Side-chain changes in a minibinder directed at a bacterial MIP18 family-like domain

The target was a bacterial MIP18 family-like domain-containing protein, with the sequence: MSDLNDGIIAAIKKVKDPELPINIYDLGLIRKIDVTDGIVHIDMTLTTPNCPVADLMPSQVFDEVSKVDGVKSVRVELVWDPAWSVADLTKRGKAALELMDIDINHMLSKIHDNTTGLTIDQNKTDSGH

The starting design was a 74-residue minibinder: GPPPGGLPLLIFRFKPAGGEIIANLPTEEMFESFVEAYLEKAKKYKKVELKIENLSEESRKRYQKEFDEVMKNN

In silico complex, binder last:
């Protein structure tokens, strides 16, 4: 693992979810980090598509990673499939939330309940059921 | 090539550094929220290009015009 990769991960850890008291790397929002010759590609997601307060998180990742010494350019892509789940938390993230006595499922239920009433019709799979 | 998608796609390209943010946005409400947030952020950069895919031509033109005015006046 190169010093550049460590710096990129550290930069991502500076970005916190606006609803959960944990950085987005340990929350499991980062789906892919590719680094080649200082060119960085990051795929990330959000805990729910219906959370407008999270709109700036991709730009925050872009800004923080762009500051890392050795990074020449950054692509951040916001993706939705697969949907985020509590299984995506890192061991450190899960442990940190447990030490804080935080029920992740309860907090996620609150986030979903507080969204305006738009139903997201993402790529509906035609299962025939 | 870019992945095929039925979702609205917002691409902000930051020049000359060659970075970008690509957002697949499931609803027009979320798209509008993202555009508004990113128009303000775009003012910090010397040159930003906006590209919009998989949106009605009327909506695409409206957002593009708004973006062009922000970049021209700042």
């Amino acid at each position: 693992m190169s010093d550049l990769n460590d710096g990129i991960i550290a930069a991502i850890k500076k970005v916190k979810d606006p609803e959960l008291p944990i950085n987005i790397y340990d929350l499991g929002l980062i789906r892919k980090i590719d680094v080649t010759d200082g060119i960085v590609h990051i795929d990330m997601t959000l805990t729910t598509p219906n959370c407008p307060v999270a709109d700036l998180m991709p730009s925050q990742v872009f800004d923080e990673v762009s500051k890392v010494d050795g990074v020449k350019s950054v692509r951040v892509e916001l993706v939705w499939d697969p949907a985020w789940s509590v299984a995506d938390l890192t061991k450190r993230g899960k442990a940190a939330l447990e030490l804080m006595d935080i029920d992740i499922n309860h907090m996620l239920s609150k986030i979903h309940d507080n969204t305006t009433g738009l139903t997201i019709d993402q790529n509906k799979t035609d299962s025939g059921h | 090539g870019p992945p095929p998608g039925g979702l609205p796609l917002l691409i902000f390209r930051f020049k000359p550094a060659g970075g970008e943010i690509i957002a697949n946005l499931p609803t027009e409400e979320m798209f509008e929220s993202f555009v508004e947030a990113y128009l303000e952020k775009a003012k910090k950069y010397k040159k930003v290009e906006l590209k919009i895919e998989n949106l009605s031509e009327e909506s695409r033109k409206r957002y593009q015009k708004e973006f062009d005015e922000v970049m021209k006046n700042n």

The site comprised a strand edge, a neighbouring helix and flanking loops. The binder's second strand paired with target V74, V76 and L78 through backbone hydrogen bonds. Its first helix lay against target D55, L56, S59 and D63, while binder F14 and I21 covered target F62, and binder P26 and M30 met target W80.

All structures and outcomes described here were computed from models of the interface, and none was measured. Each trial was compared with the parent, the best design up to that point.

Trial 1. A17T/L25H was a probable improvement in predicted binding to the target. Both binder loop residues had previously only grazed the site. T17 now formed a hydrogen bond from its backbone to target S73, and H25 rested against target P49 and bonded to its backbone, which a leucine side chain cannot do. These additions may have outweighed the loss of the bonds between binder N24 and target L78, although neither change was tested alone. Both were carried forward.

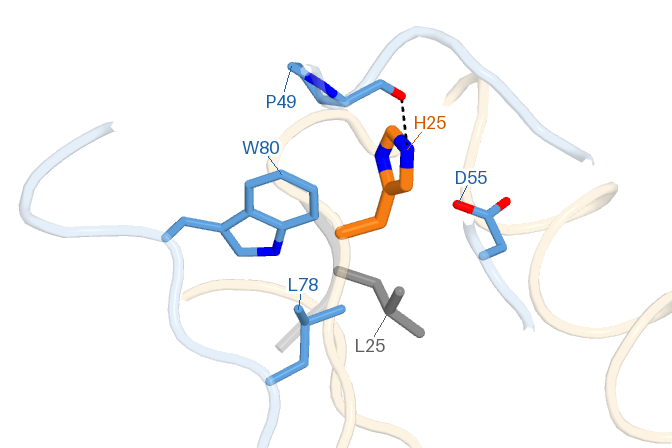
L25H near target P49, D55, L78 and W80, with the old side chain in gray, the new one in orange and target residues in blue. Throughout, dashed lines are the polar contacts of just the one model drawn; the description keeps to bonds found in a majority of the models.

Trial 2. Modeling suggested that, upon L9K/I11S/T17V, the binder lost much of its affinity. On its first strand, K9 only brushed target E77, and position 11 remained away from the interface. V17 gave up the bond to target S73, and binder H25 lost its hold on target P49. Replacing two hydrophobic strand residues with polar ones may have disturbed the binder's fold, but the three effects could not be separated.

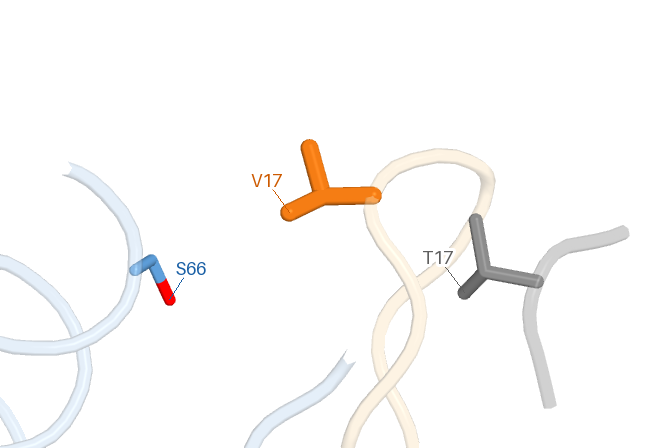
T17V near target S66, with the parent laid onto the variant's pose.

Trial 3. Within the binder, I11S/V35F decreased the predicted affinity. Neither position made a lasting target contact before or after, yet hydrogen bonds to target S73, W80 and P49 disappeared. The effect was presumably indirect, perhaps because serine supports a strand and fills a core less well than isoleucine.

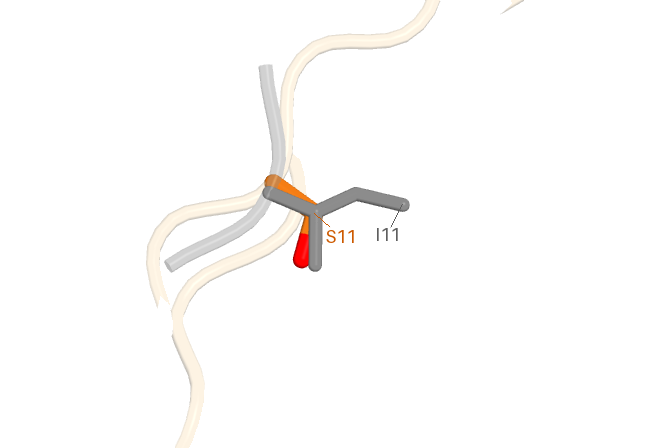
I11S, with no target residue near enough to be drawn.

Trial 4. For Y38F/Y45K, the computed result was a large loss of binding relative to the parent. Binder Y38 had bonded to the backbone of target D55 and lain across D55, L56 and S59; phenylalanine, lacking the hydroxyl, kept only the S59 contact. K45 replaced the tyrosine's hydrogen bond and packing at target D63 with a salt bridge. That charge pair apparently could not offset the losses, which extended to target S73 and P49.

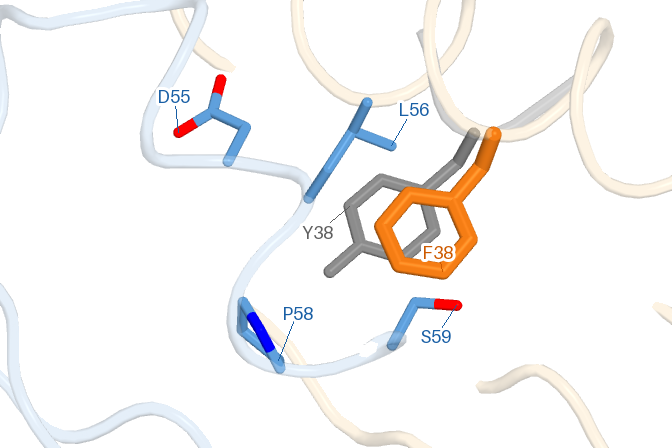
Y38F beside target D55, L56, P58 and S59.

Trial 5. When E20D/Y45H was put into the binder, predicted affinity fell. D20 preserved the backbone pairing with target V74 and V76 but, being one methylene shorter than glutamate, lost the salt bridge and packing with target R75. H45 no longer engaged target D63. Both replacements seemed too short to reach the original partners.

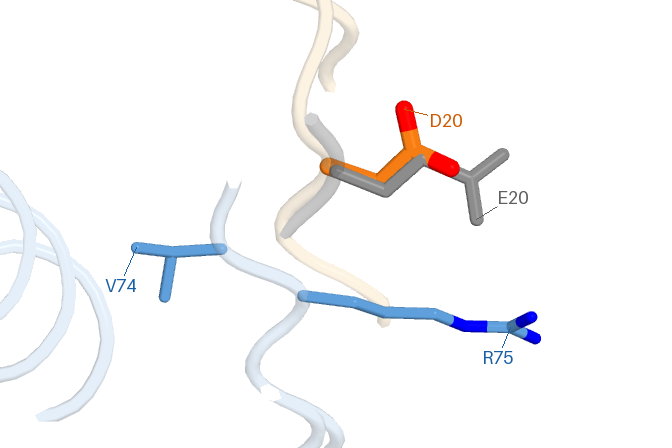
E20D beside target V74 and R75.

Trial 6. G18S/F34W/Y38E was a probable impairment of modelled binding, and a large one. The variant could not be placed reliably on the target, so its contacts were unknown. In the parent, F34 had rested on target D55 and L78, and Y38 on the target helix. Glutamate near the acidic D55 could have been repelled, and tryptophan or serine could have crowded positions that held smaller residues.

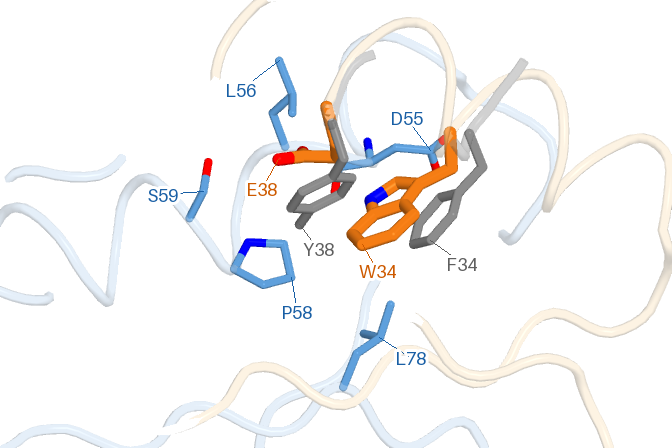
Y38E and F34W near target D55, L56, P58, S59 and L78, with the variant laid onto the parent's pose.

Trial 7. Modeling indicated that the binder lost affinity upon H25F/A37K. Where A37 had touched only target L56, lysine added a salt bridge to target D55 and a hydrogen bond to the backbone of P52. F25, however, surrendered the histidine's contacts with target P49. The new polar contacts may not have repaid that loss or the cost of confining a flexible, charged side chain.

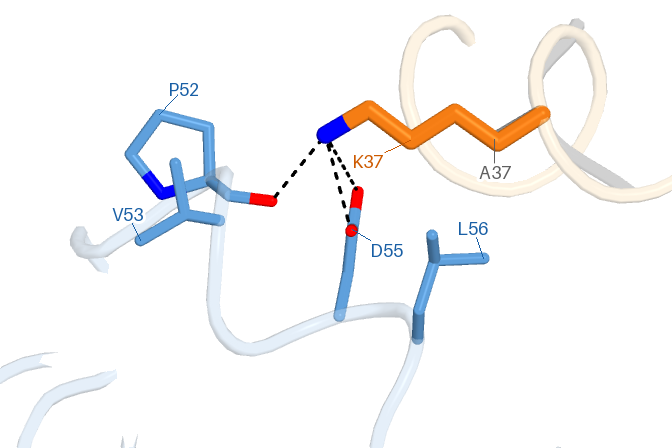
A37K near target P52, V53, D55 and L56, with the parent laid onto the variant's pose.

Trial 8. The N24D/F34W change lowered the binder's expected affinity. D24 kept both hydrogen bonds to target W80, whereas W34 stayed against target D55 but lost L78. The larger ring may have fitted poorly between the target's helix and strand, and aspartate brought a negative charge close to target E77. Either could have been responsible.

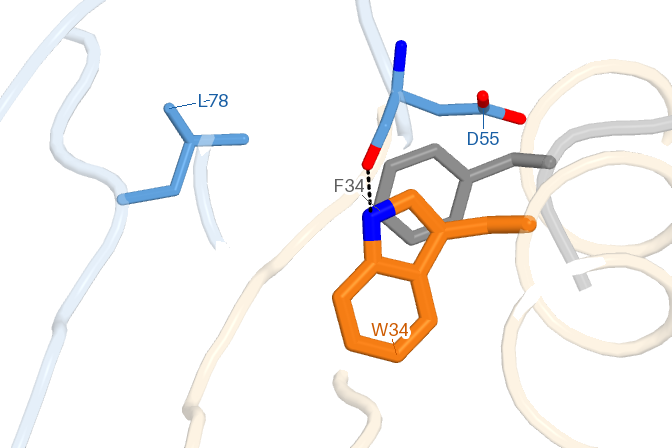
F34W beside target D55 and L78.

Trial 9. Binding was computed for L9K/P16E, and the result was a gain over the parent. Neither position engaged the target steadily in either design. Near position 16, however, binder T17 settled against target S73, and the backbone of binder G19 gained a hydrogen bond to the same residue. An adjustment of this loop was a plausible indirect cause. Both changes entered the parent.

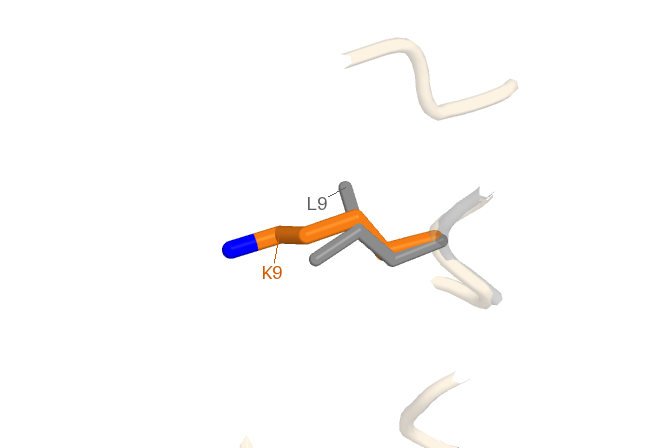
L9K, with no target residue within drawing distance.

Trial 10. With I11S/T17V in the binder, predicted affinity fell. V17 exchanged the threonine's contacts at target S73 for packing against target F62, and binder G19, N24 and H25 each lost a hydrogen bond. S11 again stayed clear of the target. All three variants containing I11S had now fared poorly, suggesting a structural role for isoleucine, although it was never changed alone.

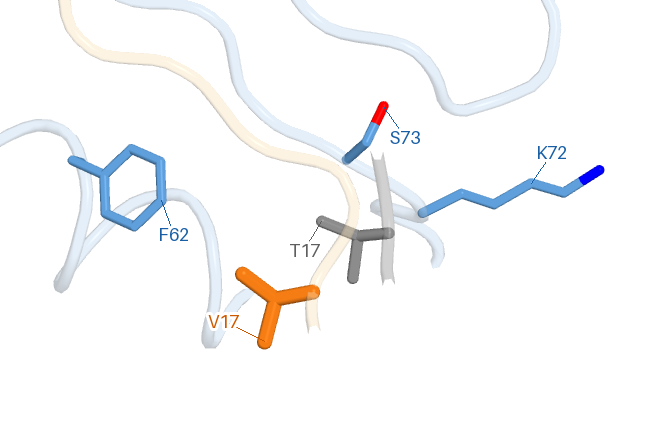
T17V beside target F62, K72 and S73.

Trial 11. N24Y/M30V probably impaired binding, according to the models. Y24 lay against target E77 and paired with the backbone of L78, but lost the asparagine's side-chain bond to W80. Binder M30 had reached target N50 and P52, whereas the short, branched valine scarcely met that loop. The gain along the strand appeared insufficient to cover these losses.

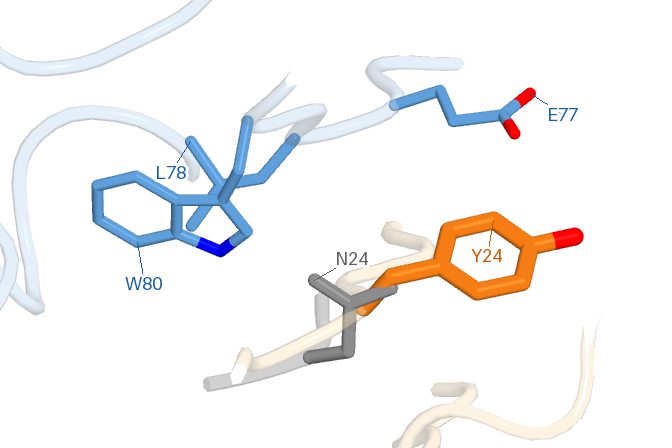
N24Y beside target E77, L78 and W80.

Trial 12. Modeling suggested that N24D/Y45F cost the binder a great deal of affinity. D24 again retained the bonds to target W80, but F45 lost the hydrogen bond to target D63 and most of its contact there. This pointed to the value of the tyrosine hydroxyl as a donor to the carboxylate, although the added charge at position 24 may have contributed.

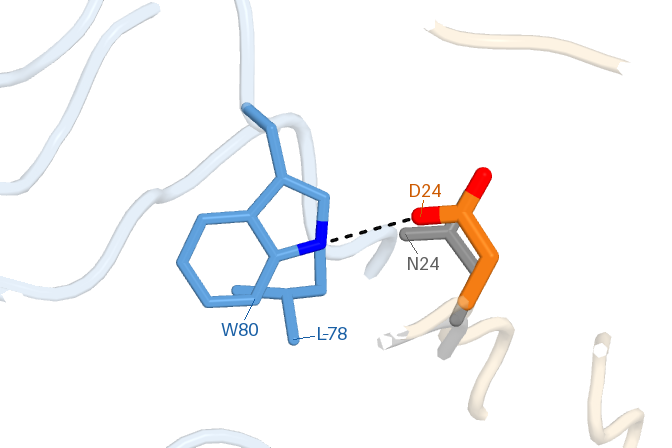
N24D beside target L78 and W80.

Trial 13. Within the binder, H25L/V35F/A42V left predicted affinity about the same. Restoring leucine removed the histidine's contacts with target P49, while F35 and V42 lay outside the interface. Binder N24 traded its side-chain bond to target W80 for one to E77 and recovered backbone pairing with L78. These shifts may have balanced, and the parent was retained.

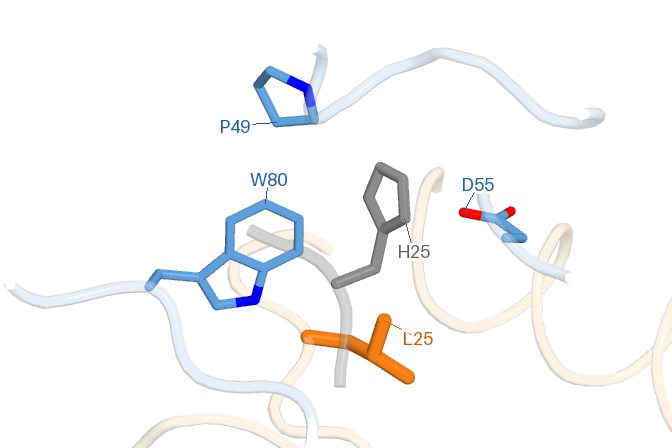
H25L near target P49, D55 and W80.

Trial 14. For T17V/H25L/V35F, modelled binding showed a gain over the parent. V17 and L25 only skimmed the target, giving up the bonds to S73 and P49, and F35 made no steady contact. Binder N24 again engaged target E77 and L78, and binder E29 now met target P52. The variant differed from that of trial 13 in having V17 and keeping A42, so either could have mattered. Since V17 had also appeared in two poorer variants, any benefit was conditional or had been masked by I11S. The contacts did not fully explain the gain. All three changes were carried forward.

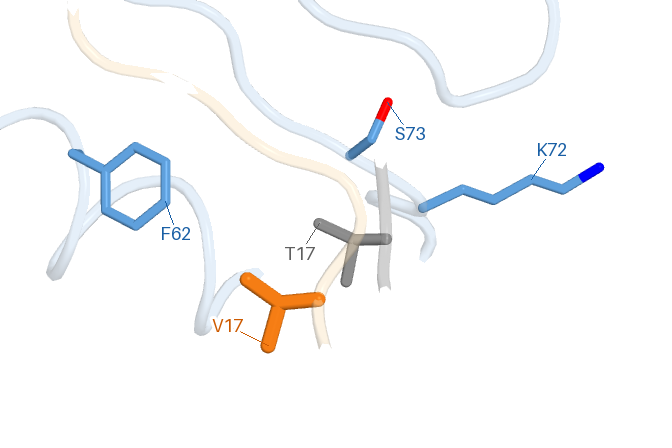
T17V near target F62, K72 and S73.

Trial 15. When G19H/A37Y was introduced, predicted affinity fell sharply. Both larger residues added contacts, H19 with target F62 and Y37 with target L56 and S59. Meanwhile, binder F14 lost target F62, binder I21 lost S59, and binder E29 lost P52. Bulk at these formerly small positions seemed to displace existing packing.

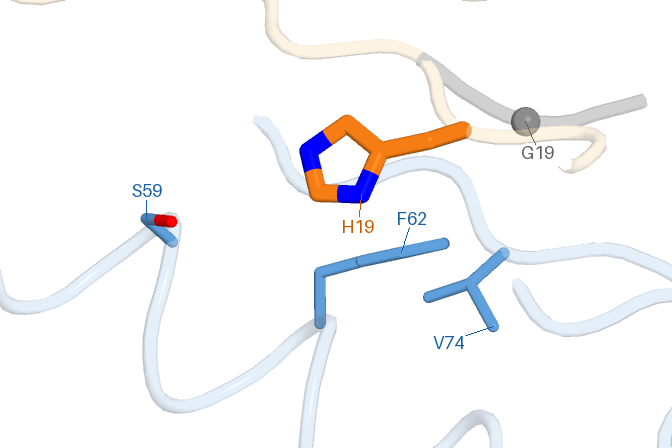
G19H beside target S59, F62 and V74.

Trial 16. G1L/G18L/K41S was a probable and severe impairment of predicted binding. No dependable arrangement of the complex emerged. In the parent, K41 had bonded to target S59, lain against S59 and F62, and formed a salt bridge with D63; serine has neither the length nor the charge to do all this. Leucine at position 18 might also have strained a backbone suited to glycine, while G1 had no steady contact to lose.

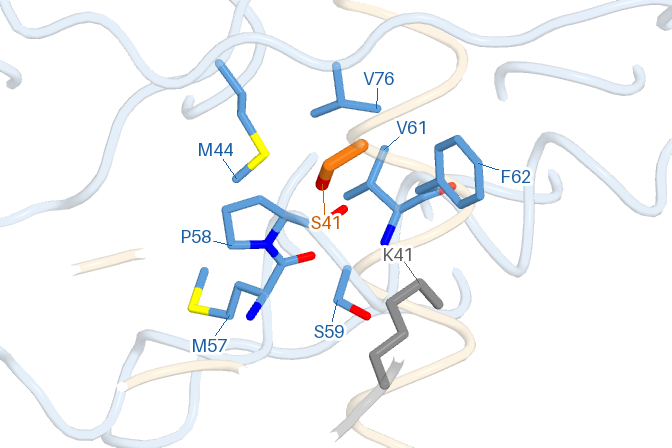
K41S near target M44, M57, P58, S59, V61, F62 and V76, with the variant laid onto the parent's pose.

Trial 17. Modeling suggested that, upon I22Q/M30L, the binder lost affinity. Q22 preserved the backbone pairing and the contacts with target R75 and E77, although glutamine favors strands less than isoleucine does. L30 kept target P49 but lost N50 and W80. As in trial 11, a branched residue appeared unable to match methionine's reach, and a new salt bridge from binder K9 to target E77 did not compensate.

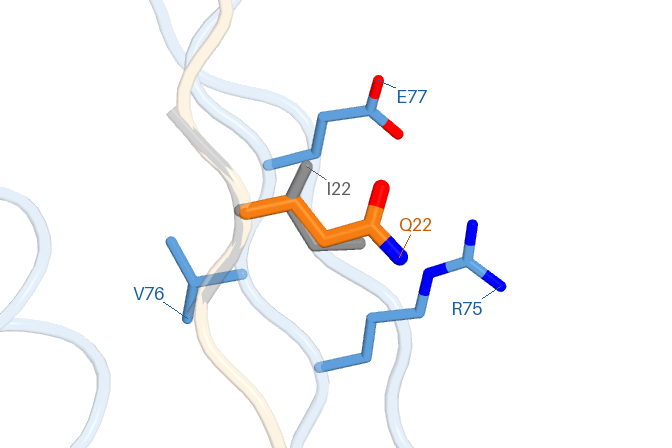
I22Q beside target R75, V76 and E77.

Trial 18. The L25M/S33F change decreased the binder's computed affinity. M25, like leucine, only brushed target L78 and W80. F33 rested on target P52 but forfeited the serine's hydrogen bonds to the P52 backbone and to D55, and binder E29 lost its contact with P52. Removal of the small polar residue was the likelier cause, though it was not isolated.

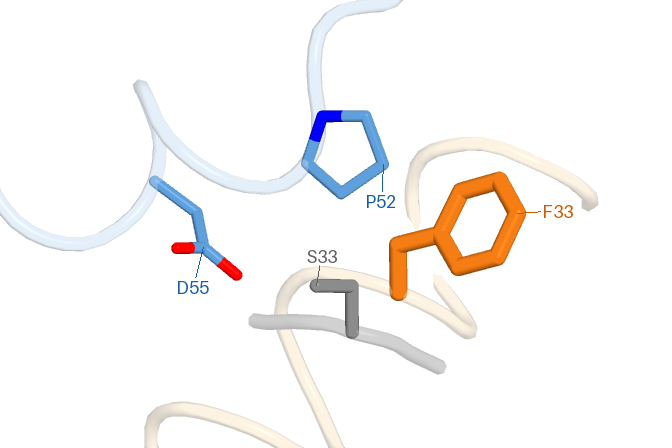
S33F beside target P52 and D55.

The best design overall came from trial 14: GPPPGGLPKLIFRFKEVGGEIIANLPTEEMFESFFEAYLEKAKKYKKVELKIENLSEESRKRYQKEFDEVMKNN

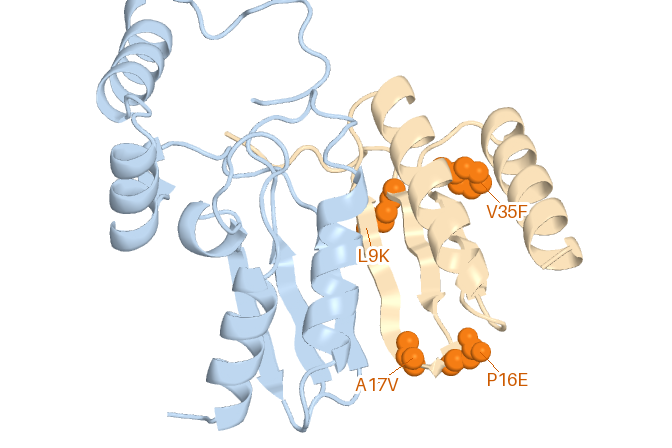
The final complex, with the target in pale blue, the binder in pale orange and side chains that differ from the start as orange spheres.

This design carried L9K/P16E/A17V/V35F, position 25 having returned to leucine. It was predicted to bind far better than the starting design, and its interface was modelled with confidence. None of the four new side chains contacted the target steadily, so their benefit was presumably indirect.

The predictions favored a binder whose residues 20 to 24 paired with the target's strand edge. The preferred side chains were a glutamate at 20 long enough to reach target R75, isoleucine at 22, and a neutral amide at 24. Hydrophobic binder residues carried the adjoining surface: F14 and I21 on target F62, F34 between the target helix and L78, and P26 and the unbranched M30 on target P49 and W80. Facing the acidic target helix, the models favored a small hydroxyl at binder position 33 for D55 and a long cation at 41 for D63. Binder Y38 and Y45 were not among the final design's steady contacts, but every variant replacing either had fared worse.

Because changes were always tested in groups, the cautions remained inferences. The predictions disfavored larger residues at binder positions 18, 19, 33, 34 and 37, acidic ones at 24 and 38, shorter ones at 20, 30 and 41, and serine at 11. Added contacts tended not to improve predicted binding when they came at the expense of existing packing.